The binder covers a helical patch on its target, an HPt domain-containing protein from Salipiger. One end of this patch, near the start of the target chain, is greasy, lined with methionine and leucine. The rest is more polar, with several histidines, an arginine and some glutamates. The binder is a 94-residue minibinder that lays its first two helices across the patch.

Target sequence: MKLLQGRFIDGLPEMLRPVKETLGRENVELAEIHDLHRILHEAAGNAGMLGFTDLHRLLKDALRMLETAEAENRTLTDPERNALIVALAGIMRAREAAL
Starting binder sequence: SIREEVAVVLKKVLKEFRRVLERLLAVPDATKDDLYDVQYKIRMIKGLSPYVDGATKEELKSFLRVAIEALERQDVPGKEEVIEEARRLIEEIG

The structures here are computed, and so are the binding labels, which rest on interface scores from those structures and not on laboratory measurement. Whether any design really binds is unknown. The baseline is the best design so far, and it changes only when a candidate ranks better. Try to guess each outcome before reading the answer.

## Lysine 12 to histidine

Binder Lys12 sits on helix 1. Its side chain hydrogen-bonds to the backbone of target Met49 and also packs against that residue. Can histidine do the same job?

Prediction: The candidate scores far below the baseline, which stays as it is. The model gives no reliable placement for His12, so no new contacts can be read. A likely reason is that histidine is shorter than lysine and usually uncharged, making it a poor stand-in for a long, charged side chain.

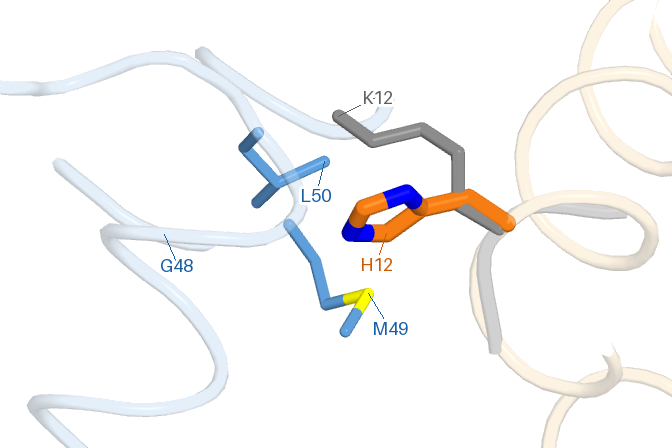
Close-up of lysine 12 to histidine, with the old side chain gray, the new one orange and target residues Gly48, Met49 and Leu50 blue; the variant is laid onto the earlier design's pose. Throughout, dashed lines are the polar contacts of just the one model drawn; the text follows the consensus of the predictions, so the two can differ.

## Tyrosine 36 to glycine

Binder Tyr36, on helix 2, packs on target His37 and His41. What happens if its side chain is removed?

Prediction: The substitution is predicted to diminish binding by a large margin, and the baseline is kept. No trustworthy contacts emerge for Gly36. Glycine has no side chain to fill the space of the aromatic ring, which probably accounts for much of the loss.

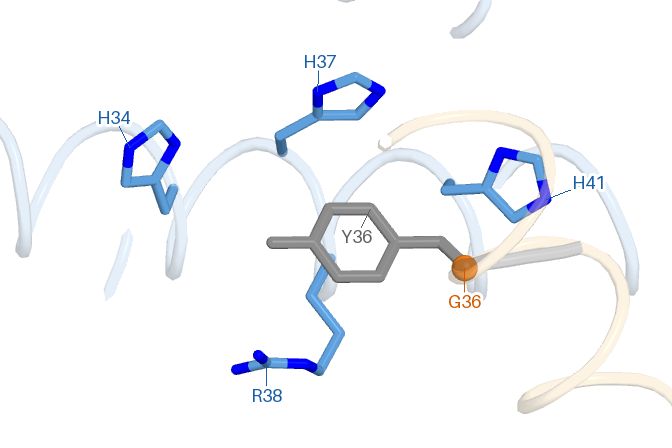
Close-up of tyrosine 36 to glycine near target His34, His37, Arg38 and His41, with the variant laid onto the earlier design's pose.

## Glutamine 39 to tryptophan

Binder Gln39, also on helix 2, hydrogen-bonds to target Arg38. Is a large aromatic side chain a better neighbor for that arginine?

Prediction: There is a large predicted gain, and Trp39 is carried into the new baseline. The hydrogen bond gives way to packing on Arg38. Elsewhere, Glu5 now packs on Lys2, Val9 on Leu50 and Tyr40 on Met49. Lys12 loses its hydrogen bond to the Met49 backbone, Tyr40 loses one to the Gly45 backbone, and Asp37 no longer packs on His41. The likely benefit is that tryptophan's broad ring system covers more of the arginine than glutamine can.

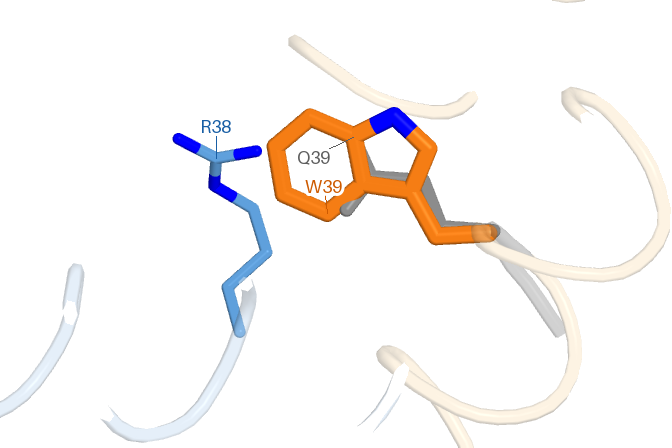
Close-up of glutamine 39 to tryptophan beside target Arg38.

## Glutamate 5 to phenylalanine, lysine 12 to histidine, methionine 44 to glutamine

On helix 1, the side chain of binder Glu5 hydrogen-bonds to the backbone of target Met1 through Leu4 and packs on the same residues. Lys12 now bonds to the Gly48 backbone and packs on Met49. Met44, on helix 2, packs on Asn46 and Met49. Do three changes at once help?

Prediction: The candidate ranks far worse, so the baseline stands. None of the three new side chains has a dependable position. Phenylalanine's side chain cannot form glutamate's hydrogen bonds, a plausible part of the problem. But histidine 12 also did badly alone, and the blame cannot be divided.

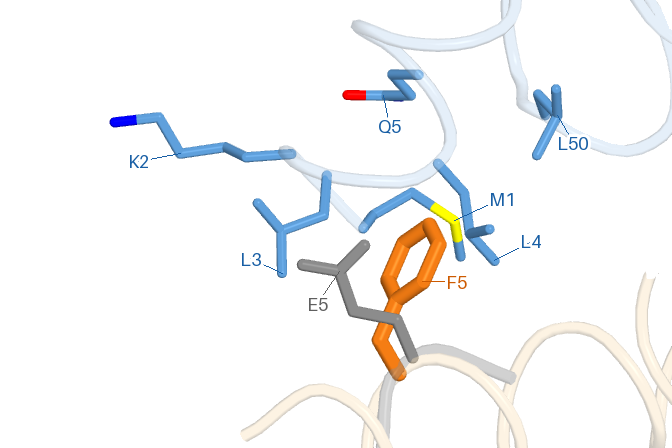
Close-up of glutamate 5 to phenylalanine near target Met1, Lys2, Leu3, Leu4, Gln5 and Leu50, with the variant laid onto the earlier design's pose.

## Tyrosine 36 to phenylalanine

In the baseline, binder Tyr36 packs on target His37, Arg38 and His41. Phenylalanine keeps the ring and drops only the hydroxyl. Is the ring enough?

Prediction: Predicted binding is greatly reduced, and Tyr36 stays. The model does not settle on a pose that shows what Phe36 touches. The missing hydroxyl is the obvious suspect, yet the baseline's contacts here are packing alone, so they do not explain so large a drop.

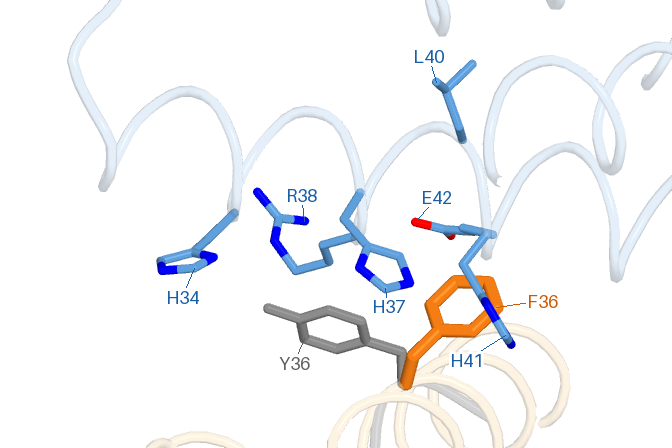
Close-up of tyrosine 36 to phenylalanine near target His34, His37, Arg38, Leu40, His41 and Glu42, with the variant laid onto the earlier design's pose.

## Isoleucine 2 to leucine, aspartate 33 to histidine, tyrosine 51 to arginine

Binder Ile2, near the start of helix 1, packs on target Leu3 and Leu4. Asp33, on helix 2, hydrogen-bonds to His37. Tyr51, in a loop, only grazes Arg7. Does this set improve the design?

Prediction: The candidate scores above the baseline, and all three substitutions are carried forward. Leu2 keeps both leucine contacts. His33 packs on His41 and hydrogen-bonds to Glu67, while Arg51 finds no steady partner. Nearby, Lys32 trades a hydrogen bond to His34 for packing. Removing aspartate's negative charge near Glu67 may help, though the three effects are not separated.

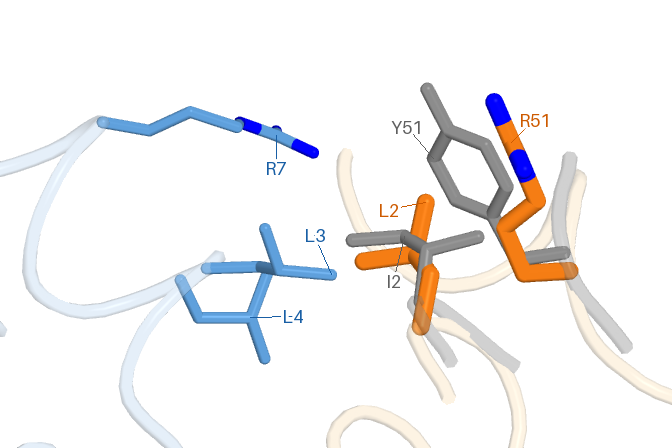
Close-up of isoleucine 2 to leucine and tyrosine 51 to arginine near target Leu3, Leu4 and Arg7.

## Tyrosine 40 to glutamate

Binder Tyr40, on helix 2, packs on target His41, Glu42, Gly45 and Met49. Can a smaller, charged side chain replace it?

Prediction: Predicted binding is essentially unchanged, and the baseline keeps Tyr40. Glu40 hydrogen-bonds to His41 and packs on His41 and Gly45. Val6 now packs on Leu4, Met44 on Gly45, and Tyr36 hydrogen-bonds to Glu70. In exchange, Val9 loses Leu50, Lys12 loses the Gly48 backbone and Glu16 loses Met49. The new polar contact with His41 may offset the lost aromatic packing.

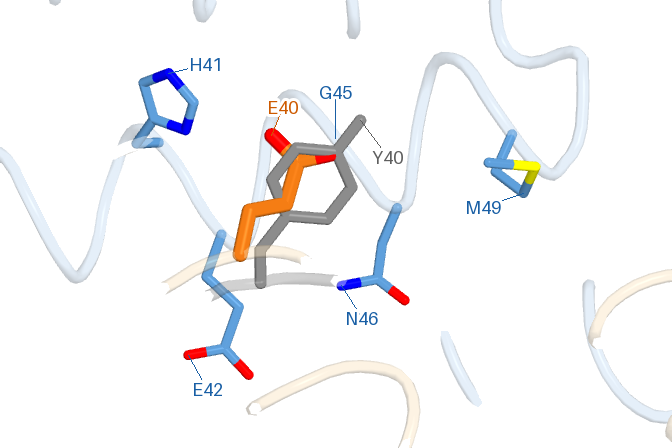
Close-up of tyrosine 40 to glutamate near target His41, Glu42, Gly45, Asn46 and Met49.

## Leucine 2 to isoleucine, histidine 33 to aspartate, tyrosine 40 to glutamate

Binder Leu2 packs on target Leu3 and Leu4, His33 packs on His41 and hydrogen-bonds to Glu67, and Tyr40 makes the contacts just described. The first two substitutions restore starting residues. Does that matter?

Prediction: The candidate scores far below the baseline, which does not change. The new side chains cannot be placed with confidence. Glutamate 40 alone was neutral, so the trouble probably comes from the other two or from the combination. Aspartate's negative charge near Glu67 is one candidate cause.

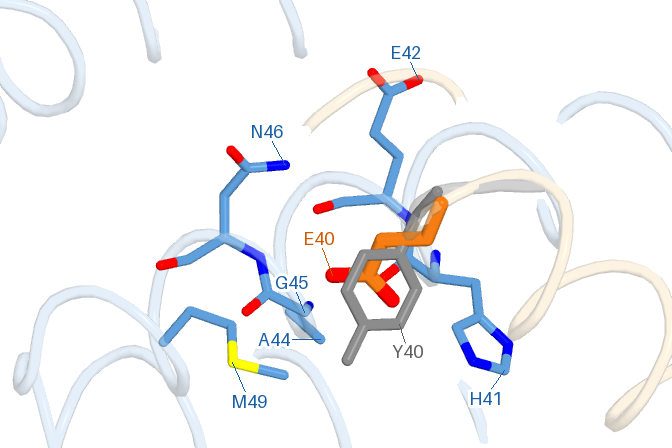
Close-up of tyrosine 40 to glutamate near target His41, Glu42, Ala44, Gly45, Asn46 and Met49, with the variant laid onto the earlier design's pose.

## Valine 9 to methionine, tyrosine 36 to serine, methionine 44 to lysine

Binder Val9, on helix 1, packs on target Met1, Leu4 and Leu50. Tyr36 packs on His37, Arg38 and His41, and Met44 on Asn46 and Met49. Can all three be exchanged?

Prediction: A large predicted loss follows, and nothing is carried forward. The replacements have no contacts that can be trusted. Serine is small and has no ring to set against the histidines, a likely contributor, but the other two changes are not cleared.

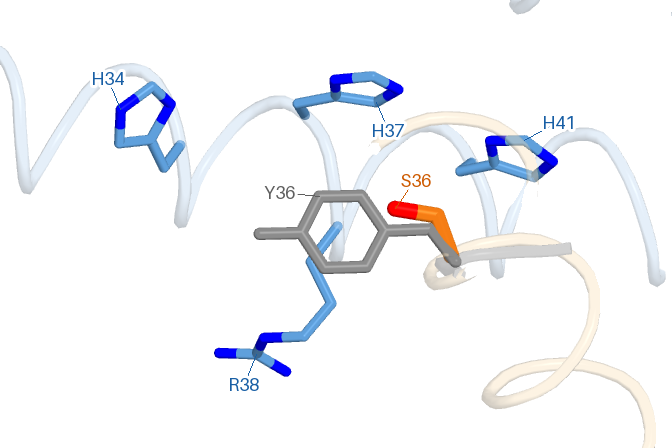
Close-up of tyrosine 36 to serine near target His34, His37, Arg38 and His41, with the variant laid onto the earlier design's pose.

## Leucine 2 to valine, glutamate 5 to serine, glutamate 16 to serine

All three binder residues lie on helix 1. Leu2 packs on target Leu3 and Leu4, Glu5 holds the backbone of Met1 through Leu4, and Glu16 packs on Met49. Are shorter side chains enough?

Prediction: The candidate ranks far worse than the baseline, which is retained. The model leaves the shortened side chains without a clear location. Serine 5 is probably too short to replace glutamate's reach to the backbone, although this group cannot prove it.

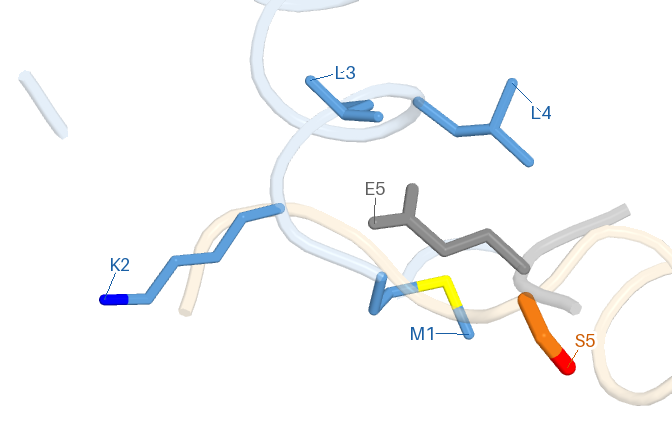
Close-up of glutamate 5 to serine near target Met1, Lys2, Leu3 and Leu4, with the variant laid onto the earlier design's pose.

## Valine 6 to tryptophan, lysine 32 to aspartate, methionine 44 to valine

Binder Val6, on helix 1, makes only slight contact with target Leu4. On helix 2, Lys32 packs on His34, and Met44 on Asn46 and Met49. Does more bulk at position 6 pay for the other changes?

Prediction: These substitutions are predicted to diminish binding strongly, and the baseline remains. Their new contacts cannot be read. Valine is shorter than methionine and may fill less of the space by Met49, but the three effects stay tangled.

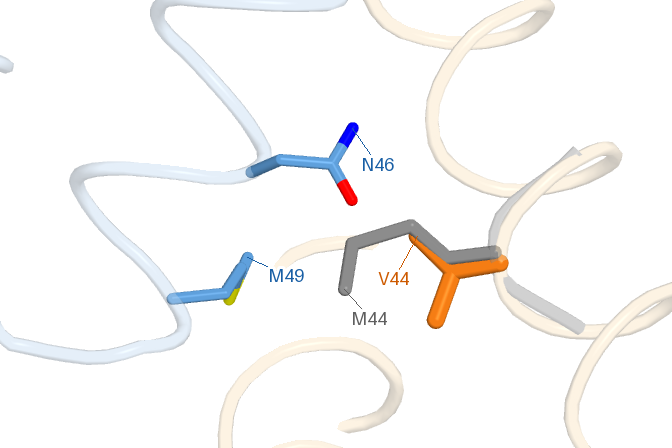
Close-up of methionine 44 to valine near target Asn46 and Met49, with the variant laid onto the earlier design's pose.

## Leucine 2 to isoleucine, arginine 43 to histidine, leucine 48 to phenylalanine

Binder Leu2 packs on target Leu3 and Leu4. On helix 2, Arg43 packs on Glu42 and forms a salt bridge with it, while Leu48 packs on Leu4. Are these near-equivalents close enough?

Prediction: The candidate scores well below the baseline, a large drop, and is set aside. No secure arrangement of the new side chains is available. Histidine, usually uncharged, is likely a weaker partner for Glu42 than arginine, but which change does the damage is unresolved.

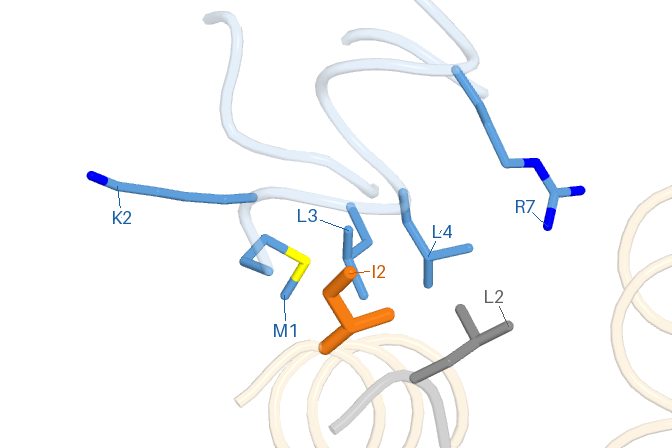
Close-up of leucine 2 to isoleucine near target Met1, Lys2, Leu3, Leu4 and Arg7, with the variant laid onto the earlier design's pose.

## Valine 6 to glutamate, glutamate 16 to valine, tyrosine 36 to threonine

Binder Val6 lies close to target Leu4, Glu16 packs on Met49, and Tyr36 packs on His37, Arg38 and His41. Does exchanging polar and greasy residues along helix 1 help when position 36 changes too?

Prediction: Predicted binding is reduced by a wide margin, with no change to the baseline. The interface is too uncertain to list new contacts. Threonine lacks tyrosine's ring, a likely handicap, though not an isolated one.

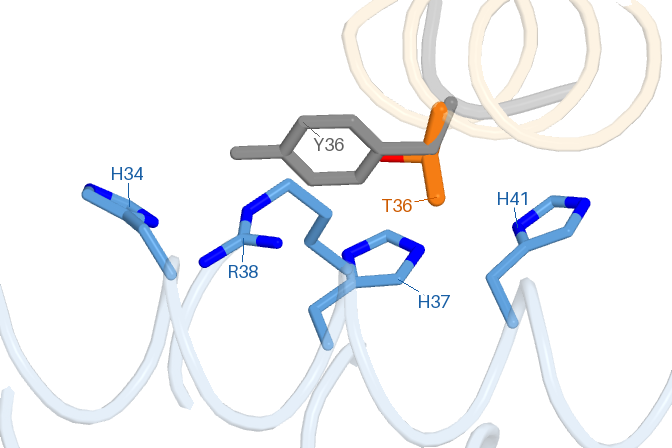
Close-up of tyrosine 36 to threonine near target His34, His37, Arg38 and His41, with the variant laid onto the earlier design's pose.

## Leucine 2 to glutamine, lysine 32 to arginine, tyrosine 40 to glutamine

Binder Leu2 packs on target Leu3 and Leu4, Lys32 on His34, and Tyr40 on His41, Glu42, Gly45 and Met49. Can more polar side chains hold these places?

Prediction: The candidate ranks about level with the baseline, which is kept. Gln2 retains only Leu3. Arg32 packs on and hydrogen-bonds to His34, and forms a salt bridge with Glu70. Gln40 packs on Glu42 and Gly45 and hydrogen-bonds to Asn46. Binder Lys41 gains packing on Met49. Glu5 gains the backbone of target Gln5 but loses that of Met1 and Lys2, along with its packing on Met1. Arginine's attraction to Glu70 may balance some of the losses.

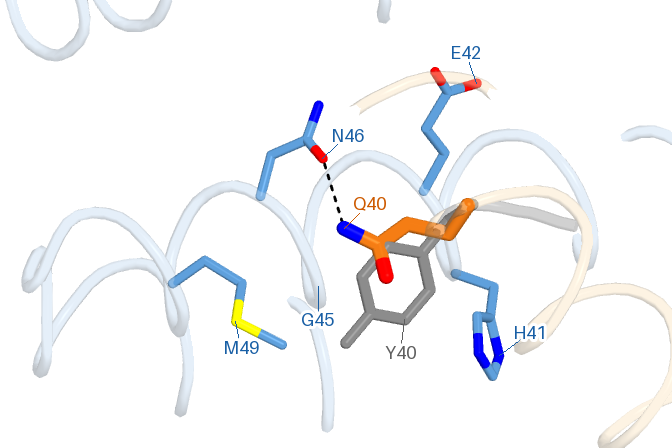
Close-up of tyrosine 40 to glutamine near target His41, Glu42, Gly45, Asn46 and Met49.

## Histidine 33 to aspartate

Binder His33 packs on target His41 and hydrogen-bonds to Glu67. Does aspartate work here when nothing else changes?

Prediction: It scores far below the baseline, so His33 stays. Asp33 has no contacts that can be relied on. Since aspartate and Glu67 are both negative, repulsion is a reasonable inference. This result isolates the substitution, but only in the present baseline.

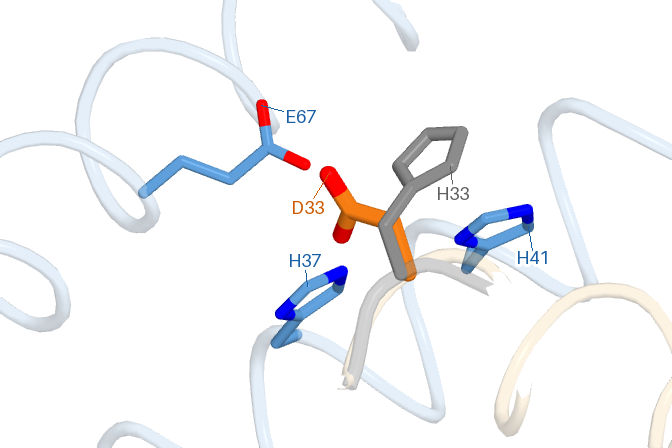
Close-up of histidine 33 to aspartate near target His37, His41 and Glu67, with the variant laid onto the earlier design's pose.

## Glutamate 5 to arginine, lysine 12 to tryptophan, tyrosine 36 to glutamate

Binder Glu5 holds the backbone of target Met1 through Leu4, Lys12 bonds to the Gly48 backbone and packs on Met49, and Tyr36 packs on His37, Arg38 and His41. What does reversing the charge at position 5 do in this company?

Prediction: The candidate ranks far worse, and the baseline holds. The binder is modelled in a different pose. Arg5 forms salt bridges with Glu32 and Asp35 and hydrogen-bonds to Thr22, but lies near the like-charged Arg25. Trp12 packs on Arg38 and His41, and Glu36 has no steady contact. Attraction between Arg5 and the acidic residues may favor the shift.

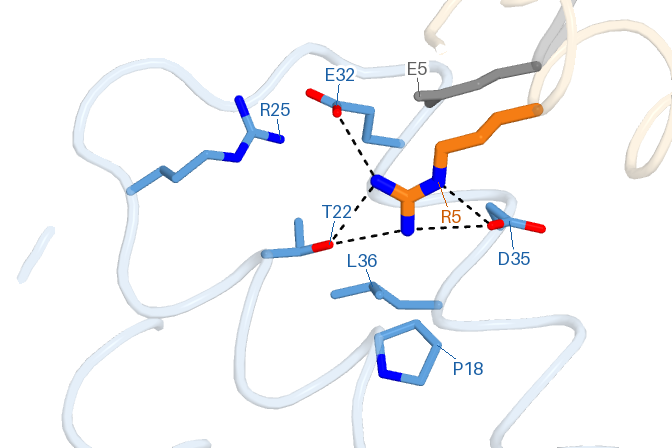
Close-up of glutamate 5 to arginine near target Pro18, Thr22, Arg25, Glu32, Asp35 and Leu36, with the old binder laid onto the new pose.

## Glutamate 5 to aspartate, glutamate 16 to aspartate, tyrosine 36 to aspartate

Binder Glu5 makes its backbone hydrogen bonds at target Met1 through Leu4, Glu16 packs on Met49, and Tyr36 packs on His37, Arg38 and His41. Aspartate keeps glutamate's charge but is shorter. Is charge enough?

Prediction: There is a large predicted loss, and the baseline is untouched. The three aspartates have no well-defined contacts. At position 36 aspartate lacks the ring, and that alone could be costly, so the effect of shortening the glutamates remains unknown.

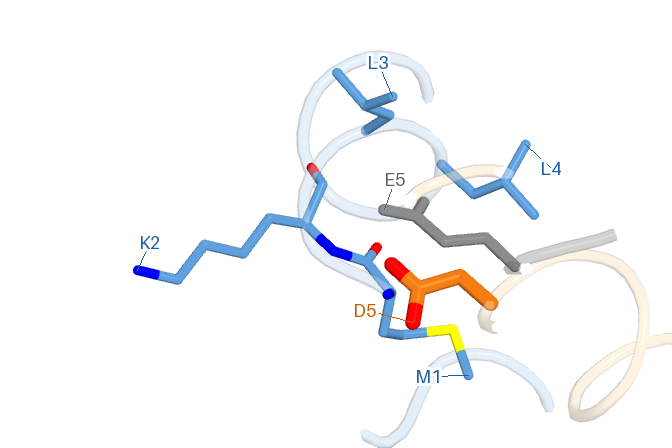
Close-up of glutamate 5 to aspartate near target Met1, Lys2, Leu3 and Leu4, with the variant laid onto the earlier design's pose.

## Histidine 33 to aspartate, tyrosine 40 to glutamate, arginine 51 to tyrosine

Binder His33 packs on target His41 and hydrogen-bonds to Glu67. Tyr40 packs on His41, Glu42, Gly45 and Met49. Arg51, in the loop, has no steady contact. Positions 33 and 51 return to their starting residues. Does the set work together?

Prediction: The candidate is predicted to boost binding, and all three substitutions enter the baseline. Tyr51 packs on and hydrogen-bonds to Arg7, Glu40 hydrogen-bonds to His41 and packs on His41 and Gly45, and Asp33 touches nothing steadily. Tyr36 gains hydrogen bonds to His34 and Glu70, and Val6 packs on Leu4. Val9 loses Leu50, Lys12 the Gly48 backbone and Glu16 Met49. Tyrosine 51 probably helps by avoiding arginine's like charge beside Arg7, but it was never tested alone.

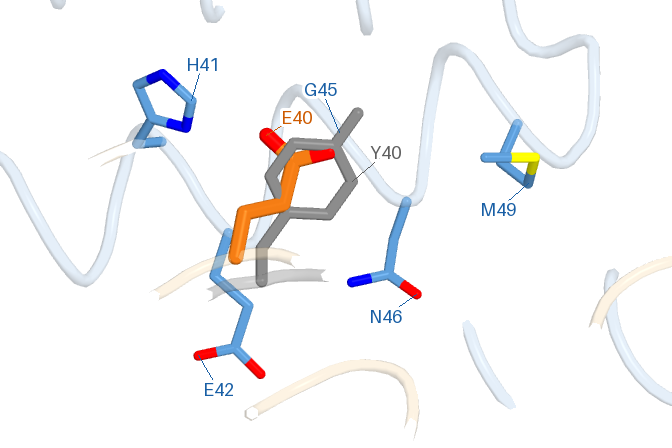
Close-up of tyrosine 40 to glutamate near target His41, Glu42, Gly45, Asn46 and Met49.

## The best design

This last candidate is the overall best, and it ranks far better than the starting design. It differs from the start at three positions: Leu2, Trp39 and Glu40.

Final binder sequence: SLREEVAVVLKKVLKEFRRVLERLLAVPDATKDDLYDVWEKIRMIKGLSPYVDGATKEELKSFLRVAIEALERQDVPGKEEVIEEARRLIEEIG

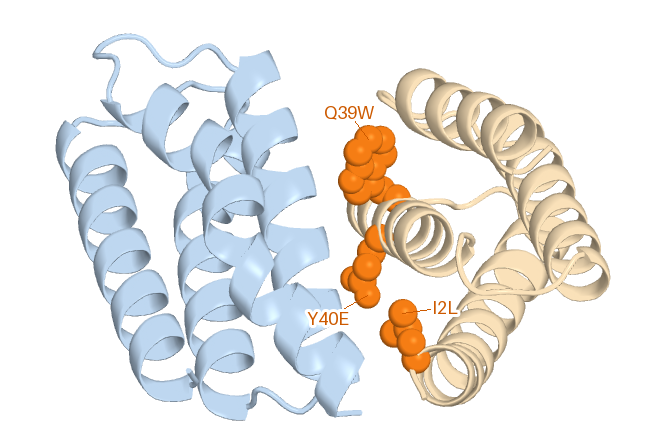
The whole final complex, with the target pale blue, the binder pale orange and the side chains that differ from the start shown as orange spheres.

## What this target wants from a binder

The predictions most clearly favor tyrosine at binder position 36, facing target His37, Arg38 and His41. Glycine and phenylalanine each bring a large predicted loss alone, and serine, threonine, glutamate and aspartate appear only in groups that fail. Both the ring and the hydroxyl seem worth keeping.

At position 39, a broad aromatic side chain over Arg38 is favored. Tryptophan gives a large gain alone, though no other aromatic was tried.

Position 12 favors a long, positively charged side chain near Met49. Histidine fails alone, and tryptophan fails within a group. At position 5, glutamate suits the exposed backbone of Met1 through Leu4. Phenylalanine, serine, arginine and aspartate all sit in failing groups, so that preference is suggestive only.

Position 40 is forgiving: glutamate is neutral alone, and glutamine is tolerated within a neutral group. Position 33 depends on its surroundings. Aspartate is costly alone when arginine is at 51, yet acceptable alongside glutamate 40 and tyrosine 51. Tyrosine at 51 looks useful against Arg7, but its share of the gain is unproven.

Toward the greasy end, leucine at 2, valine at 9, methionine at 44 and leucine at 48 make sensible packing partners. The evidence is mixed, since every change there came in a group, and glutamine at 2 was tolerated in one. The predictions advise against disturbing Tyr36 or Lys12, and against placing negative charge near Glu67 without testing its context.